# Editing a minibinder against the TerB-like domain-containing protein of Desulfonema limicola

Target sequence: MEGDQKSFLAKFFKTGKKWCIMENILNQFNEFDADAYLHALIIIAKADGIDQREVDFINLHSSLLGIDPSEYWKEDTDFSEFDSANLSRMTKMAIIRDCIVIAHIDGDYADVERKAITEIASRFGLKESDVVSMENWLKEYWQILEKGKLLLTGETQ

Starting minibinder: QRSRSSMRLFYARTEWEDERGRTYTVSIAILVRTSDGRTEVRVAVQGRSEDGEVVQATARAENASVLDVLEAALRRFVAEVERQ

All structures and binding outcomes here are computed predictions, not measurements.

## Design 1: R4H+M7K

Predicted binding after R4H+M7K is about on par with that of the parent, here the starting sequence. Binder loop position 4 contributes little contact either way. On strand 1, K7 gives up methionine's packing against target F32 and L65, and the contacts do not explain why this costs so little. Neither edit is kept.

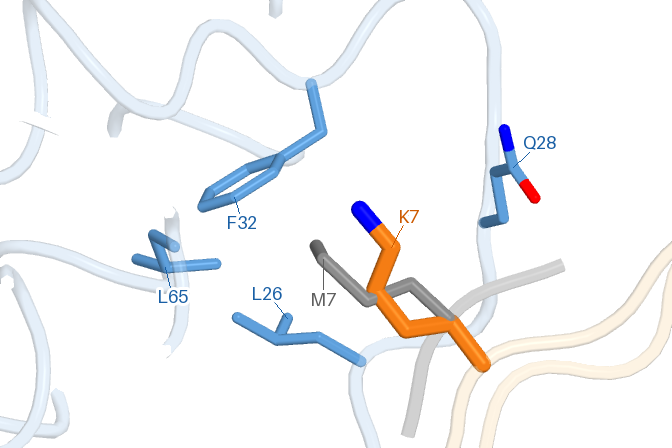
M7K near target F32 and L65, with the old side chain gray, the new one orange and target residues blue. Dashes in these pictures mark polar contacts in a single prediction; a bond that most other predictions lack is treated as absent in the text.

## Design 2: L31D

The L31D variant is predicted to bind less tightly than the parent. Binder L31, on strand 2, rests against target L64, whereas the variant cannot be placed reliably. The likely cost is stripping water from a carboxylate beside a nonpolar surface.

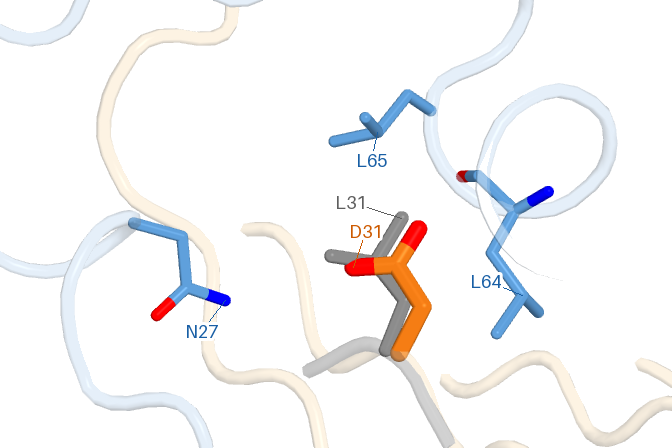
L31D near target N27, L64 and L65.

## Design 3: F10R+I28V

In the model, F10R+I28V appears roughly neutral. Binder position 10 trades packing against target E23 for a salt bridge with it, while the shorter V28 on strand 2 loses target W19. A gain and a loss may cancel, and the parent stays.

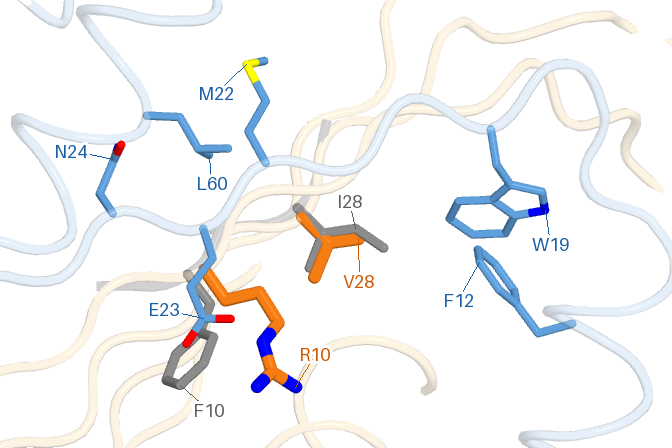
F10R+I28V near target W19, E23 and L60.

## Design 4: R8L+Q46N

R8L+Q46N reads as a loss for predicted binding. In the parent, binder R8 forms a salt bridge with target E23, and binder Q46 hydrogen-bonds to target D56. Removing the charge or shortening the amide could be responsible, but the variant's placement is too uncertain to tell.

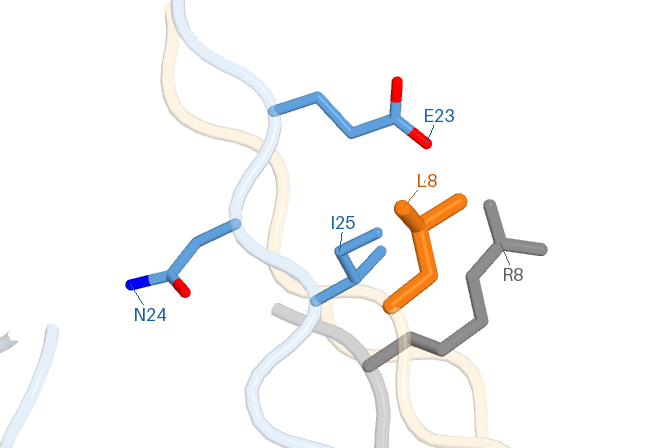
R8L near target E23, N24 and I25.

## Design 5: Y11R+R75G

If Y11R+R75G is made, binding is expected to be far better. Binder Y11, on strand 1, lies against target F57, L60 and H61. Arginine retains the F57 contact and the backbone pairing with target M22, and adds hydrogen bonds to target H61 and the E23 backbone. It also forms a salt bridge with target D98, which probably outweighs the like charge of nearby target R97.

The strand's pairing shifts too: binder L9 moves from target N24 to N27, binder M7 gains a backbone bond to target F29, and binder R8 loses its salt bridge. On the binder helix, G75 gives up most contact with target F8. The contacts point to R11, although this design does not separate the edits. Both enter the new parent.

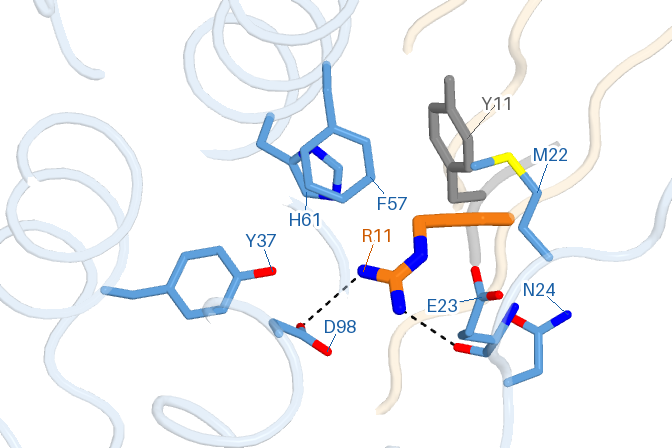
Y11R near target M22, F57, H61 and D98.

## Design 6: T14G

In short, the prediction for T14G is far worse. Binder T14, on strand 1, hydrogen-bonds to the backbone of target K17 and sits against target W19, while glycine only grazes them. Replacing a β-branched residue with glycine may also loosen the strand.

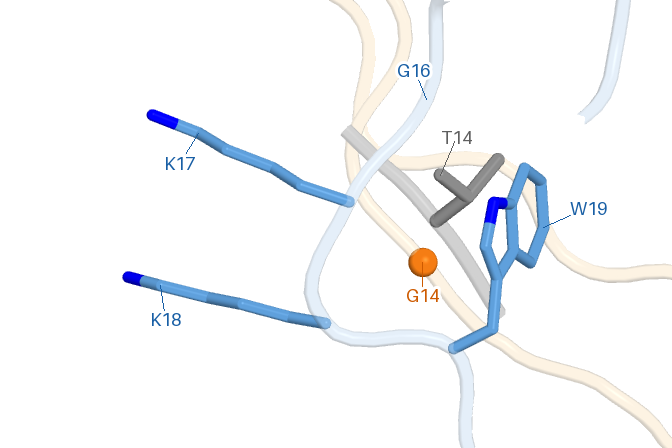
T14G near target K17, K18 and W19.

## Design 7: L9I+G75R

Computed binding after L9I+G75R is worse than the parent's. Binder R75 regains target F8, but I9 pairs with target N24 instead of N27, and binder M7 loses its backbone bond to target F29. The altered strand pairing may outweigh the recovered helix contact.

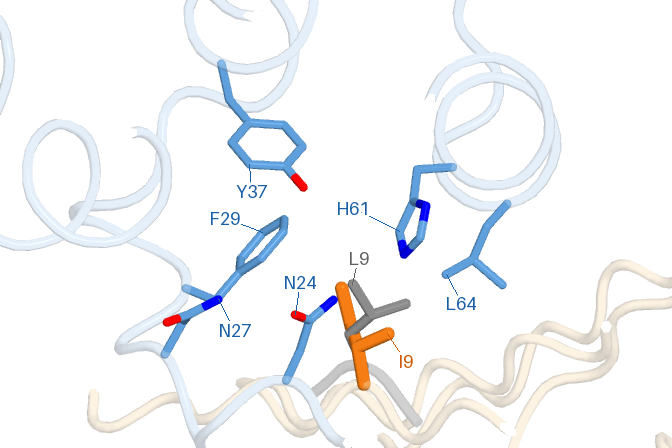
L9I near target N24, N27, F29 and L64.

## Design 8: G75R+V78L

The G75R+V78L variant forms a much weaker predicted complex than the parent. On the binder helix, position 78 leaves target F12 for F8, which R75 also contacts. Leucine may fit poorly between these rings and displace the binder, since the backbone bonds to target N27 and F29 also disappear.

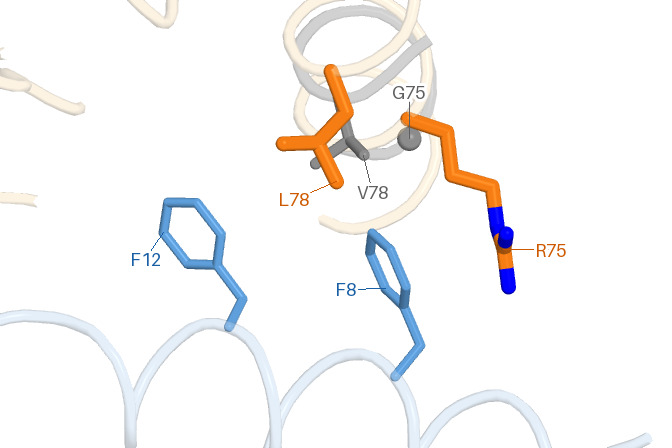
G75R+V78L near target F8 and F12.

## Design 9: F10W+S27M

By prediction, F10W+S27M appears to compromise binding severely. In the parent, binder F10 meets target N24, and binder S27 on strand 2 meets target L60. Both edits add bulk, so crowding is plausible, but no dependable arrangement of the complex emerges to show it.

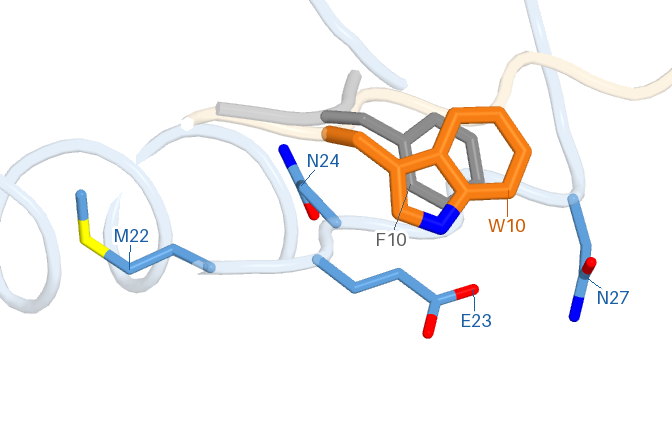
F10W near target E23, N24 and N27.

## Design 10: L9I

L9I alone amounts to a loss for modelled binding. As in design 7, binder I9 pairs with target N24 and touches target L64, and the backbone bond to target F29 breaks. This edit could therefore account for that earlier loss. Branching next to the backbone may disfavor the parent's pairing.

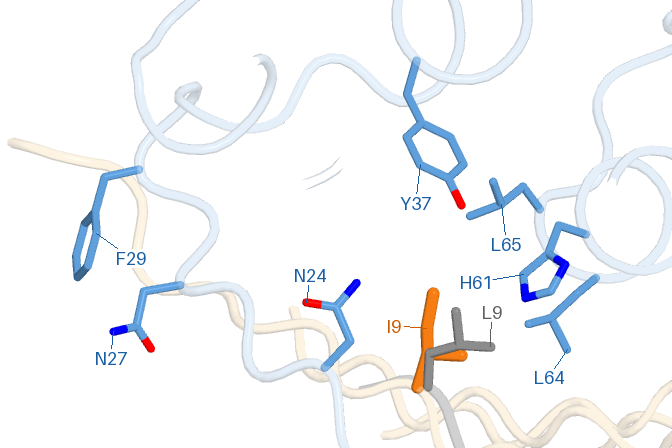
L9I near target N24, N27, L64 and L65.

## Design 11: L9V+I30G

With L9V+I30G, binding is expected to be much poorer. Binder V9, also β-branched, likewise pairs with target N24 in place of N27. Binder position 30 only skims target L64 before and after, so any added cost of glycine may come from destabilizing strand 2.

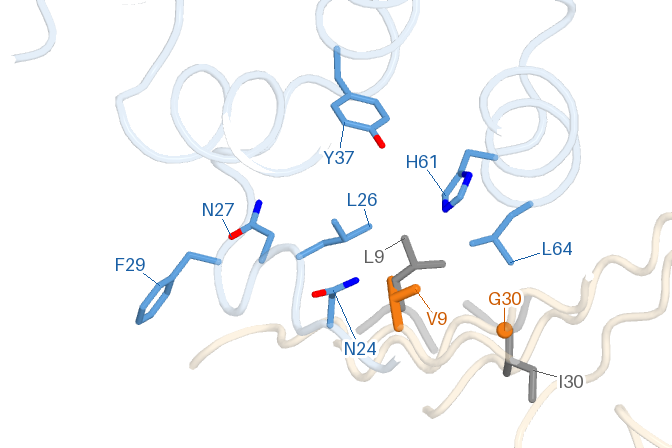
L9V+I30G near target N24, N27 and L64.

## Design 12: D68S

In a word, predicted binding with D68S is worse. Binder D68, on the helix, only brushes target Q5, and serine has no lasting contact. The backbone bonds to target N27 and F29 also vanish, which this small local change does not readily explain.

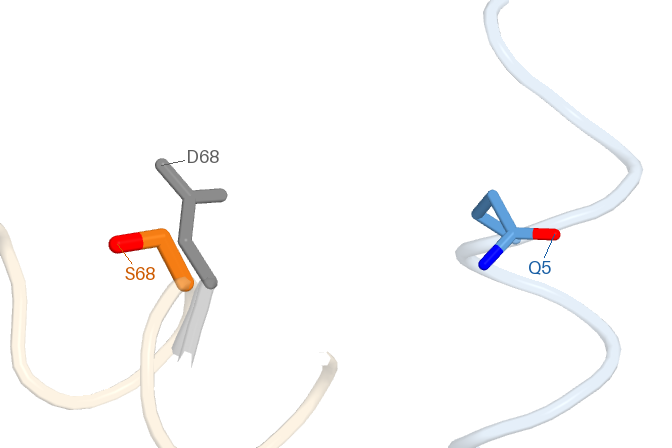
D68S near target Q5.

## Design 13: A12I+I28V

Modelled binding after A12I+I28V falls far below the parent's. Binder A12 and I28 both nestle against target W19, and neither replacement holds that packing. Because I28V was tolerated in design 3, extra bulk at position 12 is the likelier cause, though the parent and partner edit differ.

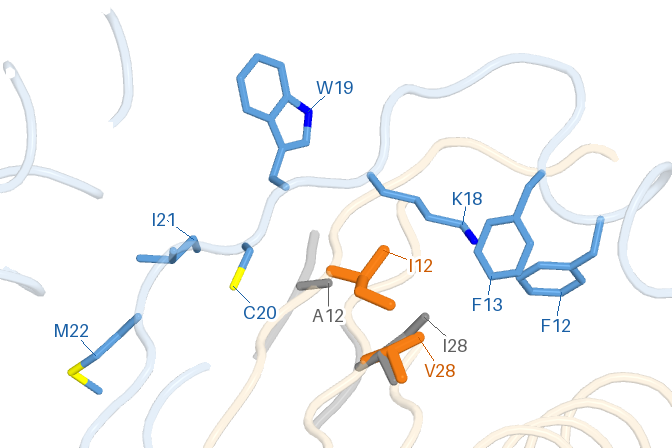
A12I+I28V near target F13 and W19.

## Design 14: R11M+I30W

The R11M+I30W variant is predicted to bind far less tightly than the parent, and it has no trustworthy placement. Methionine cannot reproduce binder R11's salt bridge to target D98, and tryptophan at binder position 30 may disturb the fold. Either could explain the loss.

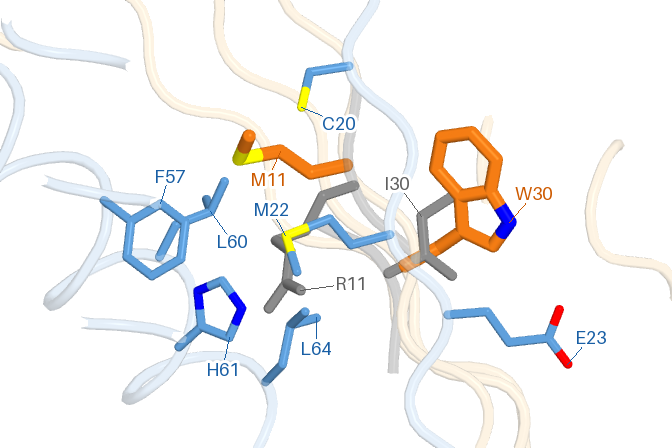
R11M+I30W near target M22, F57, H61 and L64.

## Design 15: F10W+Q46L

As computed, F10W+Q46L appears to boost binding. Binder W10 reaches target L26, where phenylalanine met target N24. On strand 3, L46 exchanges a hydrogen bond to the backbone of target D56 for packing against target D56 and N59. Better surface contact at either site may explain the gain, and both edits join the parent. Tolerance of W10 also casts suspicion on S27M in design 9.

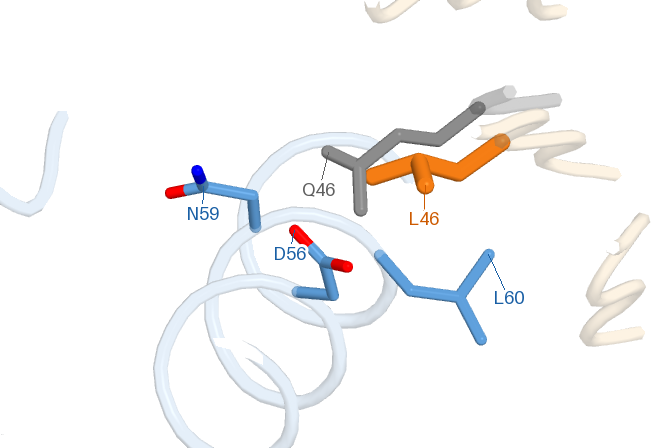
Q46L near target D56, N59 and L60.

## Design 16: G75R

G75R counts as a gain for predicted binding and is kept. Where glycine hardly reached target F8, the restored arginine lies against the ring and forms a salt bridge with target D4. Its long aliphatic stem and charged tip seem well matched to this pair. The result suggests that Y11R drove the gain in design 5 and V78L the loss in design 8, although the backgrounds differ.

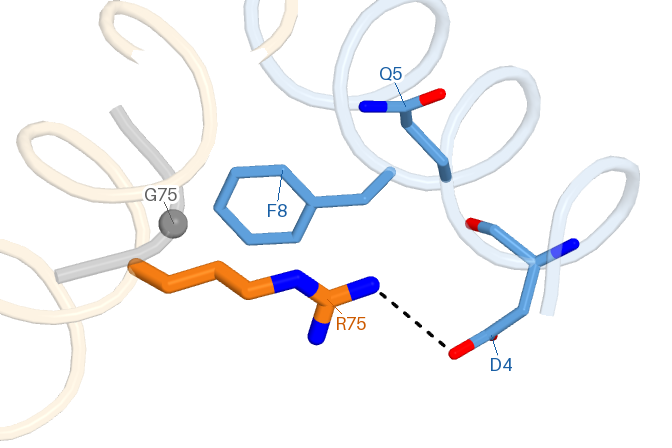
G75R near target D4, Q5 and F8.

## Design 17: L31M+L70G

If L31M+L70G is made, binding is expected to be far poorer. Binder M31 preserves the packing with target L64, while G70 loses only light contacts with target L9 and F13. These changes seem too small for the outcome. Glycine may weaken the binder's helix or core, but the edits are not tested separately.

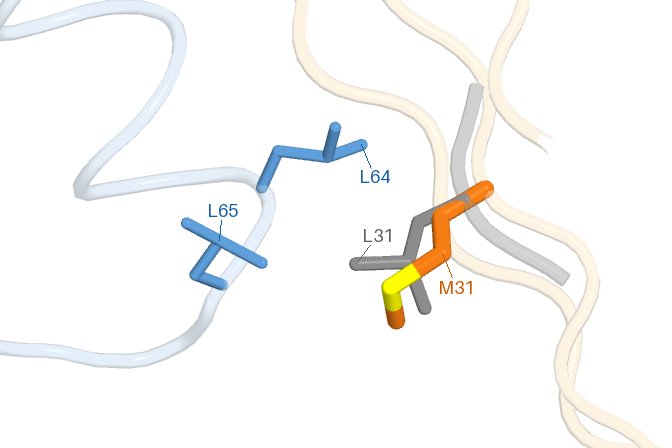
L31M near target L64 and L65.

## What the target wants from a binder

The best is design 16, which carries F10W+Y11R+Q46L relative to the start and is predicted to bind far better than it.

Final minibinder: QRSRSSMRLWRARTEWEDERGRTYTVSIAILVRTSDGRTEVRVAVLGRSEDGEVVQATARAENASVLDVLEAALRRFVAEVERQ

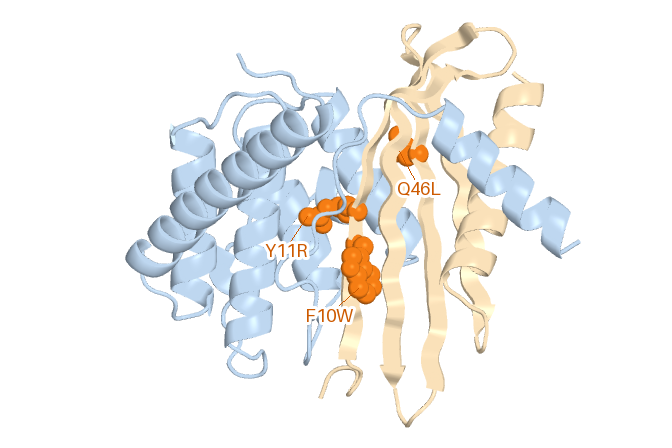
The final complex, with the target pale blue, the binder pale orange and the F10W+Y11R+Q46L side chains as orange spheres.

The predictions favor a binder whose first strand pairs backbone to backbone with target K17, C20, N27 and F29. On that strand they favor leucine at 9, threonine at 14, probably a small residue at 12 beside target W19, and arginine at 11 to reach past target F57 to H61 and D98.

Across the sheet, the favored design sets binder S27, A29, L31 and A44 against target L60 and L64, and gains from W10 and L46 as a pair. On the helix, binder L74 and V78 cover target F8 and F12, R75 engages target D4 and F8, and D68 is preferred to serine near target Q5.

The predictions disfavor β-branching at binder position 9, aspartate at 31 and glycine at 14 or 75. With less certainty, because the evidence comes from paired edits, they also argue against glycine at 30 or 70 and larger side chains at 12, 27 or 78.